The starting design is a 68-residue minibinder modelled against a glutamine amidotransferase from Corynebacterium. Its three helices and a connecting loop meet a surface made largely of target loops.

Target sequence: MADNDLSTIVLRHVSFEDAGSWDDLLQPSYVDVGVDFPPGPLEADLLVVMGGPVNAEDGDYPYLADEIELIRSRHAAGRPVLGVCLGAQLLALALGGRVIPSAGPMQIGWSPVTLTDAGASGPLRALEDRPVLHWHGDRVELPVGAAAAAAGVQRLAYDDDTPVQAFRSNHALGLQFHPEIDPEAFEKWLIGHHTDLERYDVDVDGLRAQTAELAPRLVGPSRKMVVDWVRSVGLID

Starting design: MSKEDEEEVKELFAKIKELVKKVKELKDKGLIFSDEFIELFKLKKKFKDRVVKIMGEEAIDLMIRAFK

Structure prediction before any mutation:
């Protein structure tokens, strides 16, 4: 399977939460959720589900329930899925897990995650001890029991605030953080998420300065993580 | 769990609690790229990994609840 044969669809919920630093790597076809006609569950070699500023189960956006079913059907068929932030939460719901509010304020900013042994043994090792961008107010609870175990549901990362920062299930990977952040596009996030910044009294100048320092350093390891994962699910050699 | 394991976990919890506090203080000051933050984060991870080895993955949820 050659890279030039890999087809990728990216589900996008807001224009600036796109594939970021993965865009030229994956060269995806974008689907704007709620606007474009949705893909079929077996369409494309890889489905990537990006973040967005809405709650995963918000009834004001009824197409999110359809998106969860799309992900569930694709996963049941053994087709690879990568979910980021909201996308990871939609994936968790599709797997039979839960999405609940974090106990504290929204997690916004840069910090590393702690990899489990399972996480360190796979593609996420490229991100070990490296700060990543966080921007979320909800957290995942993974499904448990025999069916979850049979589907290979496994925590890959956590931190002091969030018990599940990354997880897998067979050929699916969920990341609650943003390894895809594009250093050249970060101002769009500051504008687009300005209400979060105001609500939680975030030091915007500090966040901008940290991002200018850290995001360029994350690009290489993040792209390596994606390539390693894509290889691990059998899409490339 | 052996008595020795219980005593080790108790000592590790105390150490992790202090490290979580110090790491949070550095993070709140914007110092996540400092050598001090990196060293303390790695030490915290080492102790957490040891607790998980002794108690299993459920220790992760316990530590998060205990050290807020």
């Amino acid at each position: 399977m050659a890279d030039n044969d890999l087809s990728t669809i990216v589900l996008r919920h807001v224009s600036f939460e796109d594939a970021g630093s993965w865009d030229d790597l994956l060269q995806p076809s974008y689907v704007d959720v709620g606007v474009d006609f949705p893909p079929g569950p077996l369409e494309a070699d890889l489905l990537v589900v990006m973040g967005g500023p809405v709650n995963a189960e918000d009834g004001d956006y009824p197409y999110l329930a359809d998106e969860i079913e799309l992900i569930r059907s694709r996963h049941a068929a053994g087709r690879p899925v990568l979910g980021v932030c909201l996308g990871a939460q939609l994936l968790a719901l599709a797997l039979g897990g839960r999405v609940i509010p974090s106990a504290g304020p929204m997690q916004i900013g840069w910090s590393p995650v702690t990899l489990t042994d399972a996480g360190a043994s796979g593609p996420l090792r490229a991100l070990e001890d490296r700060p990543v961008l966080h921007w979320h107010g909800d957290r995942v609870e993974l499904p448990v029991g025999a069916a979850a175990a049979a589907a290979g549901v496994q925590r890959l990362a956590y931190d002091d605030d969030t018990p599940v920062q990354a997880f897998r299930s067979n050929h699916a990977l969920g990341l609650q953080f943003h390894p895809e952040i594009d250093p050249e596009a970060f101002e769009k996030w500051l504008i687009g998420h300005h209400t979060d910044l105001e609500r939680y009294d975030v030091d915007v100048d500090g966040l901008r300065a940290q991002t200018a320092e850290l995001a360029p350093r994350l690009v290489g390891p993040s792209r390596k993580m994606v390539v390693d994962w894509v290889r691990s699910v059998g899409l490339i050699d | 769990m052996s008595k020795e394991d219980e005593e080790e976990v108790k000592e590790l919890f105390a150490k992790i609690k202090e490290l979580v506090k110090k790491v949070k203080e550095l993070k709140d000051k914007g110092l996540i790229f400092s050598d001090e933050f990196i060293e303390l984060f790695k030490l915290k991870k080492k102790f957490k990994d040891r607790v998980v080895k002794i108690m299993g993955e459920e220790a992760i949820d316990l530590m998060i609840r205990a050290f807020k």

The binder's I32 lies against target W110, P131 and L214, while its F37 and F41 cover target P112. Binder K44 and K48 form salt bridges with target D160, and binder E57 and D61 with target R155. Nearby, binder I60 rests on target R155 and Y158.

All structures and binding outcomes here are computed predictions, not measurements. Each trial makes its replacements in the running best, initially the starting design.

## Trial 1

The K27G, I32E and I64M variant is predicted to be a far weaker binder than the starting design, which stays. Binder K27 only grazes the target, whereas I32 occupies a hydrophobic patch and I64 meets target D160 and P163. The variant cannot be placed reliably. A carboxylate in that patch is a plausible cause, though its effect is not isolated.

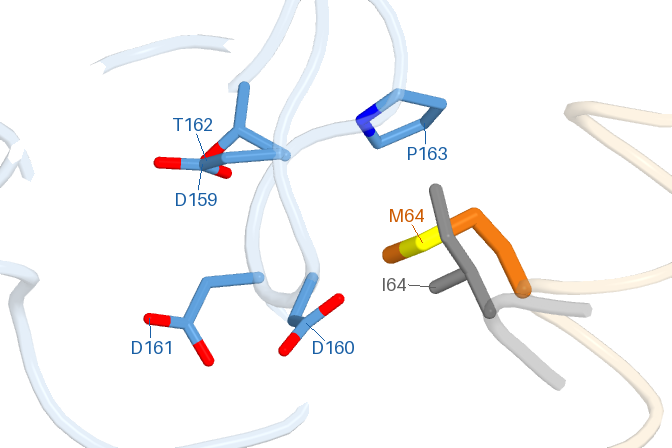
I64M beside target D160, D161 and P163, with the old side chain gray, the new one orange and target residues blue. Each close-up shows one of several predicted models, with close polar atoms joined by dashes; only those that persist from model to model count as bonds in the text.

## Trial 2

In silico, K27A, I32P and I64R should sharply lower affinity, and they are dropped. No dependable binding arrangement emerges. Proline may restrict the binder's loop and cover target W110 and L214 less well than isoleucine, while arginine brings a charge to the nonpolar contact with target P163.

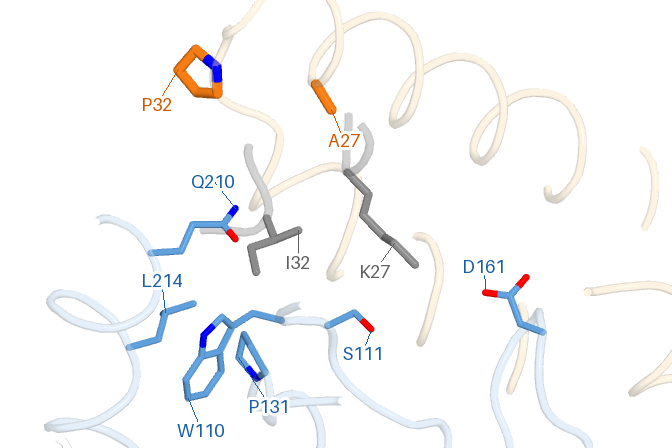
I32P and K27A with target W110, S111, P131, D161 and L214.

## Trial 3

For the V20Y, E57I and I60R variant, predicted binding deteriorates greatly, so the starting design remains. The new contacts are uncertain, but the old ones suggest an electrostatic reason: target R155 loses its salt bridge to binder E57 and would face another positive charge in place of binder I60.

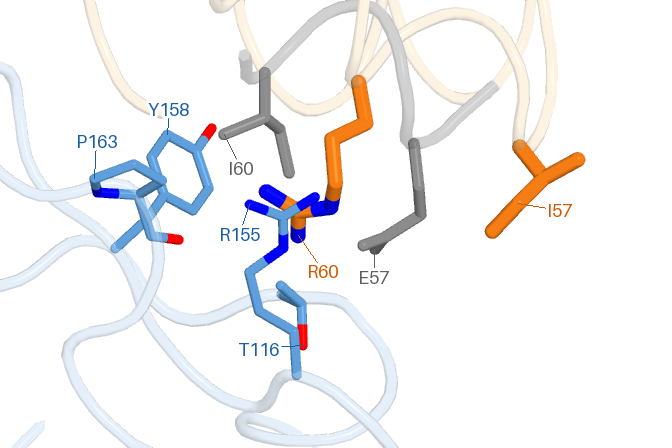
I60R and E57I near target R155 and Y158.

## Trial 4

The V20R, K45R and K48A variant is a better binder in the prediction and becomes the running best. Binder R20 keeps valine's contact with target D160 and adds a salt bridge. Binder R45 lies against target T114, as the lysine does, but also pairs with target E128 and D129. Arginine's long reach and broad charged group appear to suit these acidic loops.

These gains seem to outweigh the losses at binder position 48, where alanine gives up the bridge to target D160 and most of the contact with target Y158. Elsewhere, binder F33 settles against target L214.

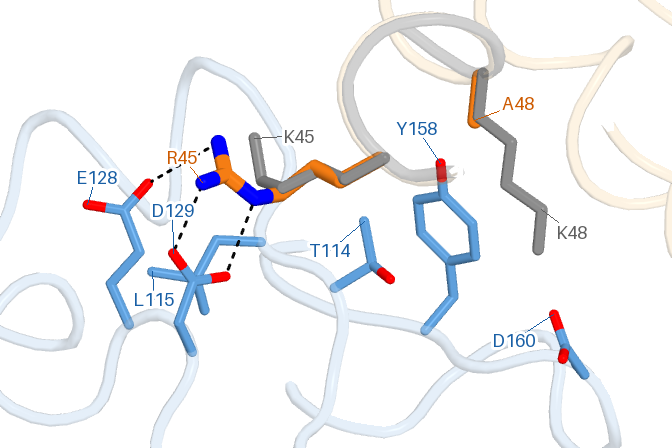
K45R and K48A with target T114, E128, D129, Y158 and D160.

## Trial 5

Should R45E and I64M be adopted, the target is expected to be held much more weakly, so neither is kept. The complex is poorly defined. Charge reversal is the likely problem, since glutamate at binder position 45 would face target E128 and D129, the acids that arginine pairs with.

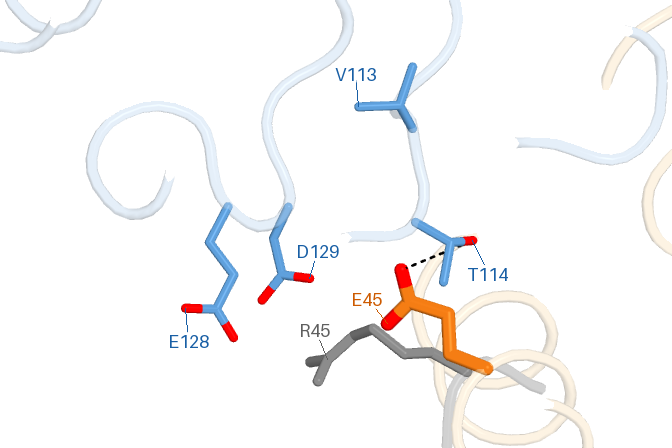
R45E beside target T114, E128 and D129.

## Trial 6

The R20K and I64F variant is computed to bind far less strongly than the running best and is set aside. Lysine preserves the charge facing target D160, and phenylalanine keeps a nonpolar group near target P163. With no trustworthy structure for the variant, the contacts do not explain so large a loss.

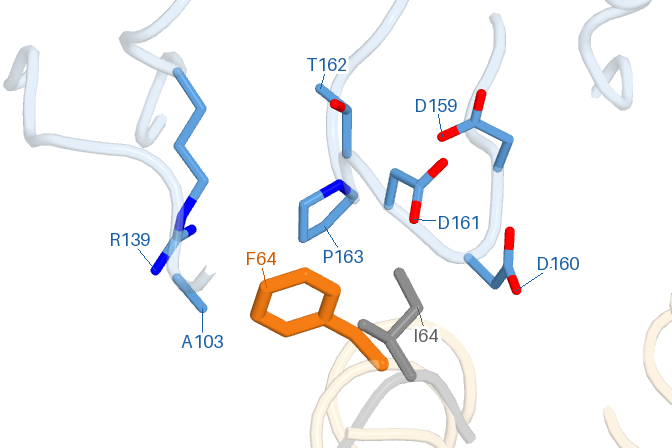
I64F among target R139, D160, D161 and P163.

## Trial 7

As a variant of the running best, F41I with I60L is predicted to be a much weaker binder and is discarded. Its placement is unresolved. Binder F41 presents a flat ring to target P112, and binder I60 fits against target R155 and Y158. Both replacements remain hydrophobic, suggesting that shape matters at one site or both.

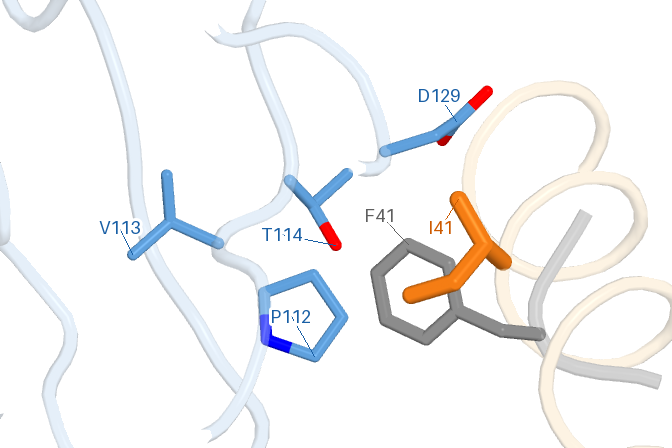
F41I near target P112, T114 and D129.

## Trial 8

In silico, D49S and I64Y should raise affinity, and both enter the running best. Where binder I64 touches target D160 and P163, tyrosine lies against target R139, D161 and P163 and hydrogen-bonds to that arginine. A ring tipped with a hydroxyl seems suited to this partly polar site. The earlier phenylalanine lacks that hydroxyl, although its pairing with R20K clouds the comparison.

Binder D49 only brushes target L115, and serine makes no lasting contact, so tyrosine is the likelier contributor.

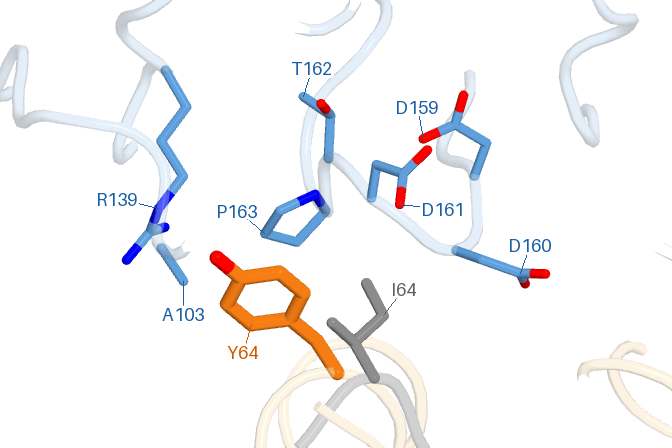
I64Y among target R139, D160, D161 and P163.

## Trial 9

With F41R, R45N and D61W, modelled binding deteriorates severely, and the running best stands. The variant finds no convincing fit. It removes the ring over target P112, the positive charge facing target E128 and D129, and an acidic partner of target R155. Any of these losses could matter.

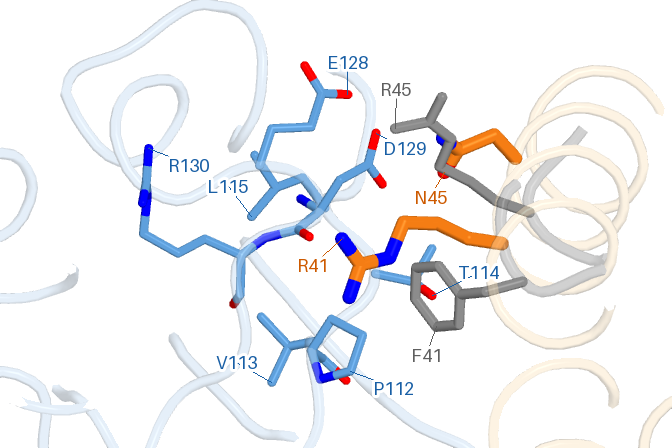
F41R and R45N with target P112, T114, E128 and D129.

## Trial 10

The F41Q, K42G and R45K variant is predicted to be a far worse binder than the running best and is not retained. Its contacts cannot be assigned. Glutamine probably covers target P112 poorly, while glycine removes a side chain touching target D129 and may loosen the binder's second helix. Lysine keeps the charge at binder position 45, but forms no salt bridges there in the starting design.

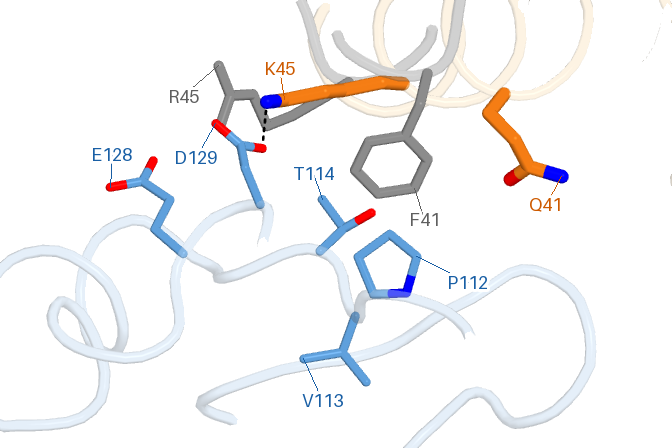
R45K and F41Q beside target P112, E128 and D129.

## Trial 11

Should F33K, I60F and Y64G be adopted, the predicted hold on the target becomes far weaker, so they are left out. No reliable complex results. Glycine erases the tyrosine's contacts, including its hydrogen bond to target R139, and phenylalanine may crowd target R155 and Y158. Lysine also replaces the ring beside target E213 and L214.

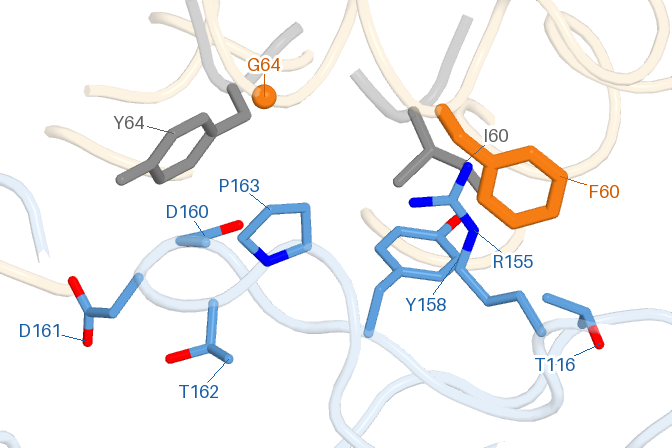
I60F and Y64G near target R155, Y158, D161 and P163.

## Trial 12

The F33Y, K42Y and I60N variant is expected to bind much less strongly than the running best, which is retained. Its position on the target is uncertain. Polar asparagine may substitute poorly for isoleucine against target Y158 and P163, though the tyrosines introduced near target L214 and D129 could also contribute.

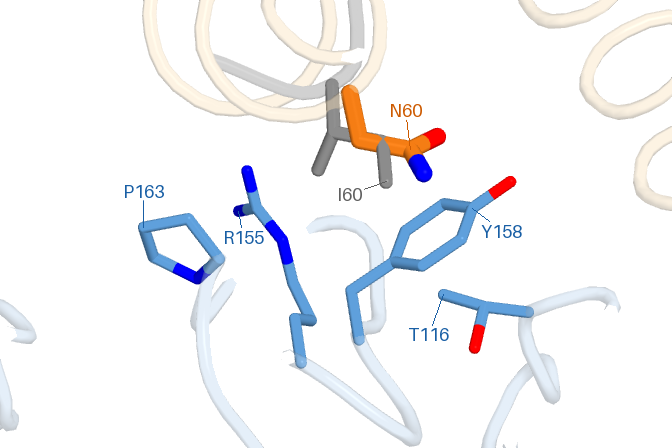
I60N beside target R155, Y158 and P163.

## Trial 13

Combining R20Q and F41V gives a far weaker predicted binder, and neither is carried forward. Although the new geometry is unclear, neutral glutamine cannot keep the salt bridge to target D160, and valine offers target P112 less surface than phenylalanine.

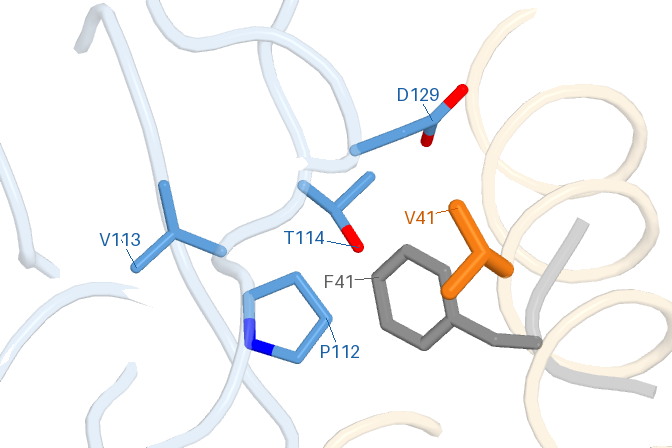
F41V near target P112, T114 and D129.

## Trial 14

In silico, F33T and A48Y should raise affinity, making this variant the running best. Binder Y48 lies against target Y158, which alanine scarcely reaches, and hydrogen-bonds to target D160. Binder R20 and Y64 also gain hydrogen bonds to the target backbone, at D160 and A103 respectively.

Threonine retains little of phenylalanine's contact with target E213 and L214. That contact is apparently dispensable here, or its loss is outweighed.

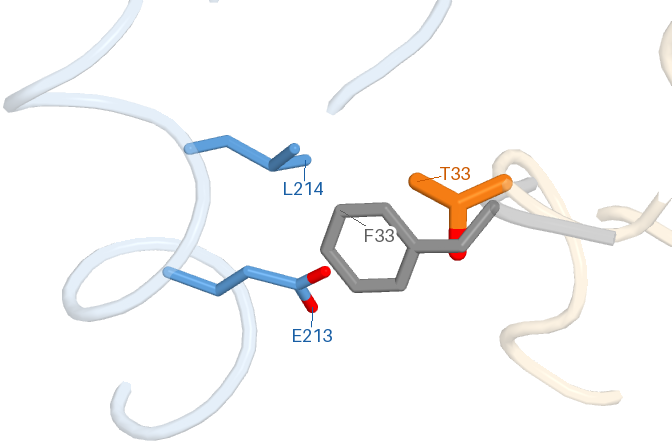
F33T beside target E213 and L214.

## Trial 15

For the K42G and E57Y variant, predicted binding deteriorates sharply, leaving the running best unchanged. Binder K42 only skims target D129, but binder E57 holds target R155 through a salt bridge and a backbone hydrogen bond. Neither new residue keeps steady contact. The binder shifts, losing salt bridges from its R20 to target D160 and its R45 to target E128, along with its I60 contact with target R155. Binder E57 may therefore help position the whole interface, though glycine's effect on the helix cannot be excluded.

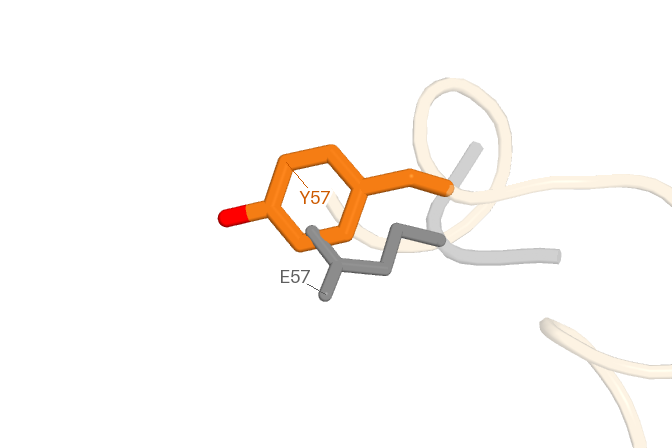
E57Y, with no target residue close enough to be drawn.

## The resulting design

The best design overall comes from trial 14 and is predicted to bind far better than the start, with a confidently modelled interface. Relative to the start, it carries V20R, F33T, K45R, K48Y, D49S and I64Y.

Final design: MSKEDEEEVKELFAKIKELRKKVKELKDKGLITSDEFIELFKLKRKFYSRVVKIMGEEAIDLMYRAFK

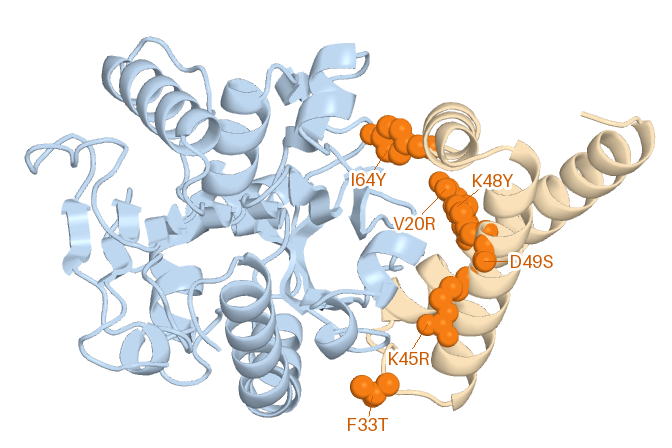
The whole final complex, with the target pale blue, the binder pale orange and side chains that differ from the start as orange spheres.

The predictions favor charges matched locally: arginine at binder position 20 and lysine at 44 for target D160, arginine at binder 45 for target E128 and D129, and acids at binder 57 and 61 for target R155. They favor tyrosines at binder 48 and 64, where ring contacts come with hydrogen bonds to target D160 and R139. They also favor keeping the nonpolar contacts: binder I32 by target W110, binder F37 and F41 over target P112, and binder I60 against target Y158.

Because the replacements come in groups, each positional preference is an inference. On that basis, the predictions argue against reversing or neutralizing the paired charges, putting polar side chains at the nonpolar contacts, and assuming that any hydrophobic residue can stand in for the binder's F41 or I60.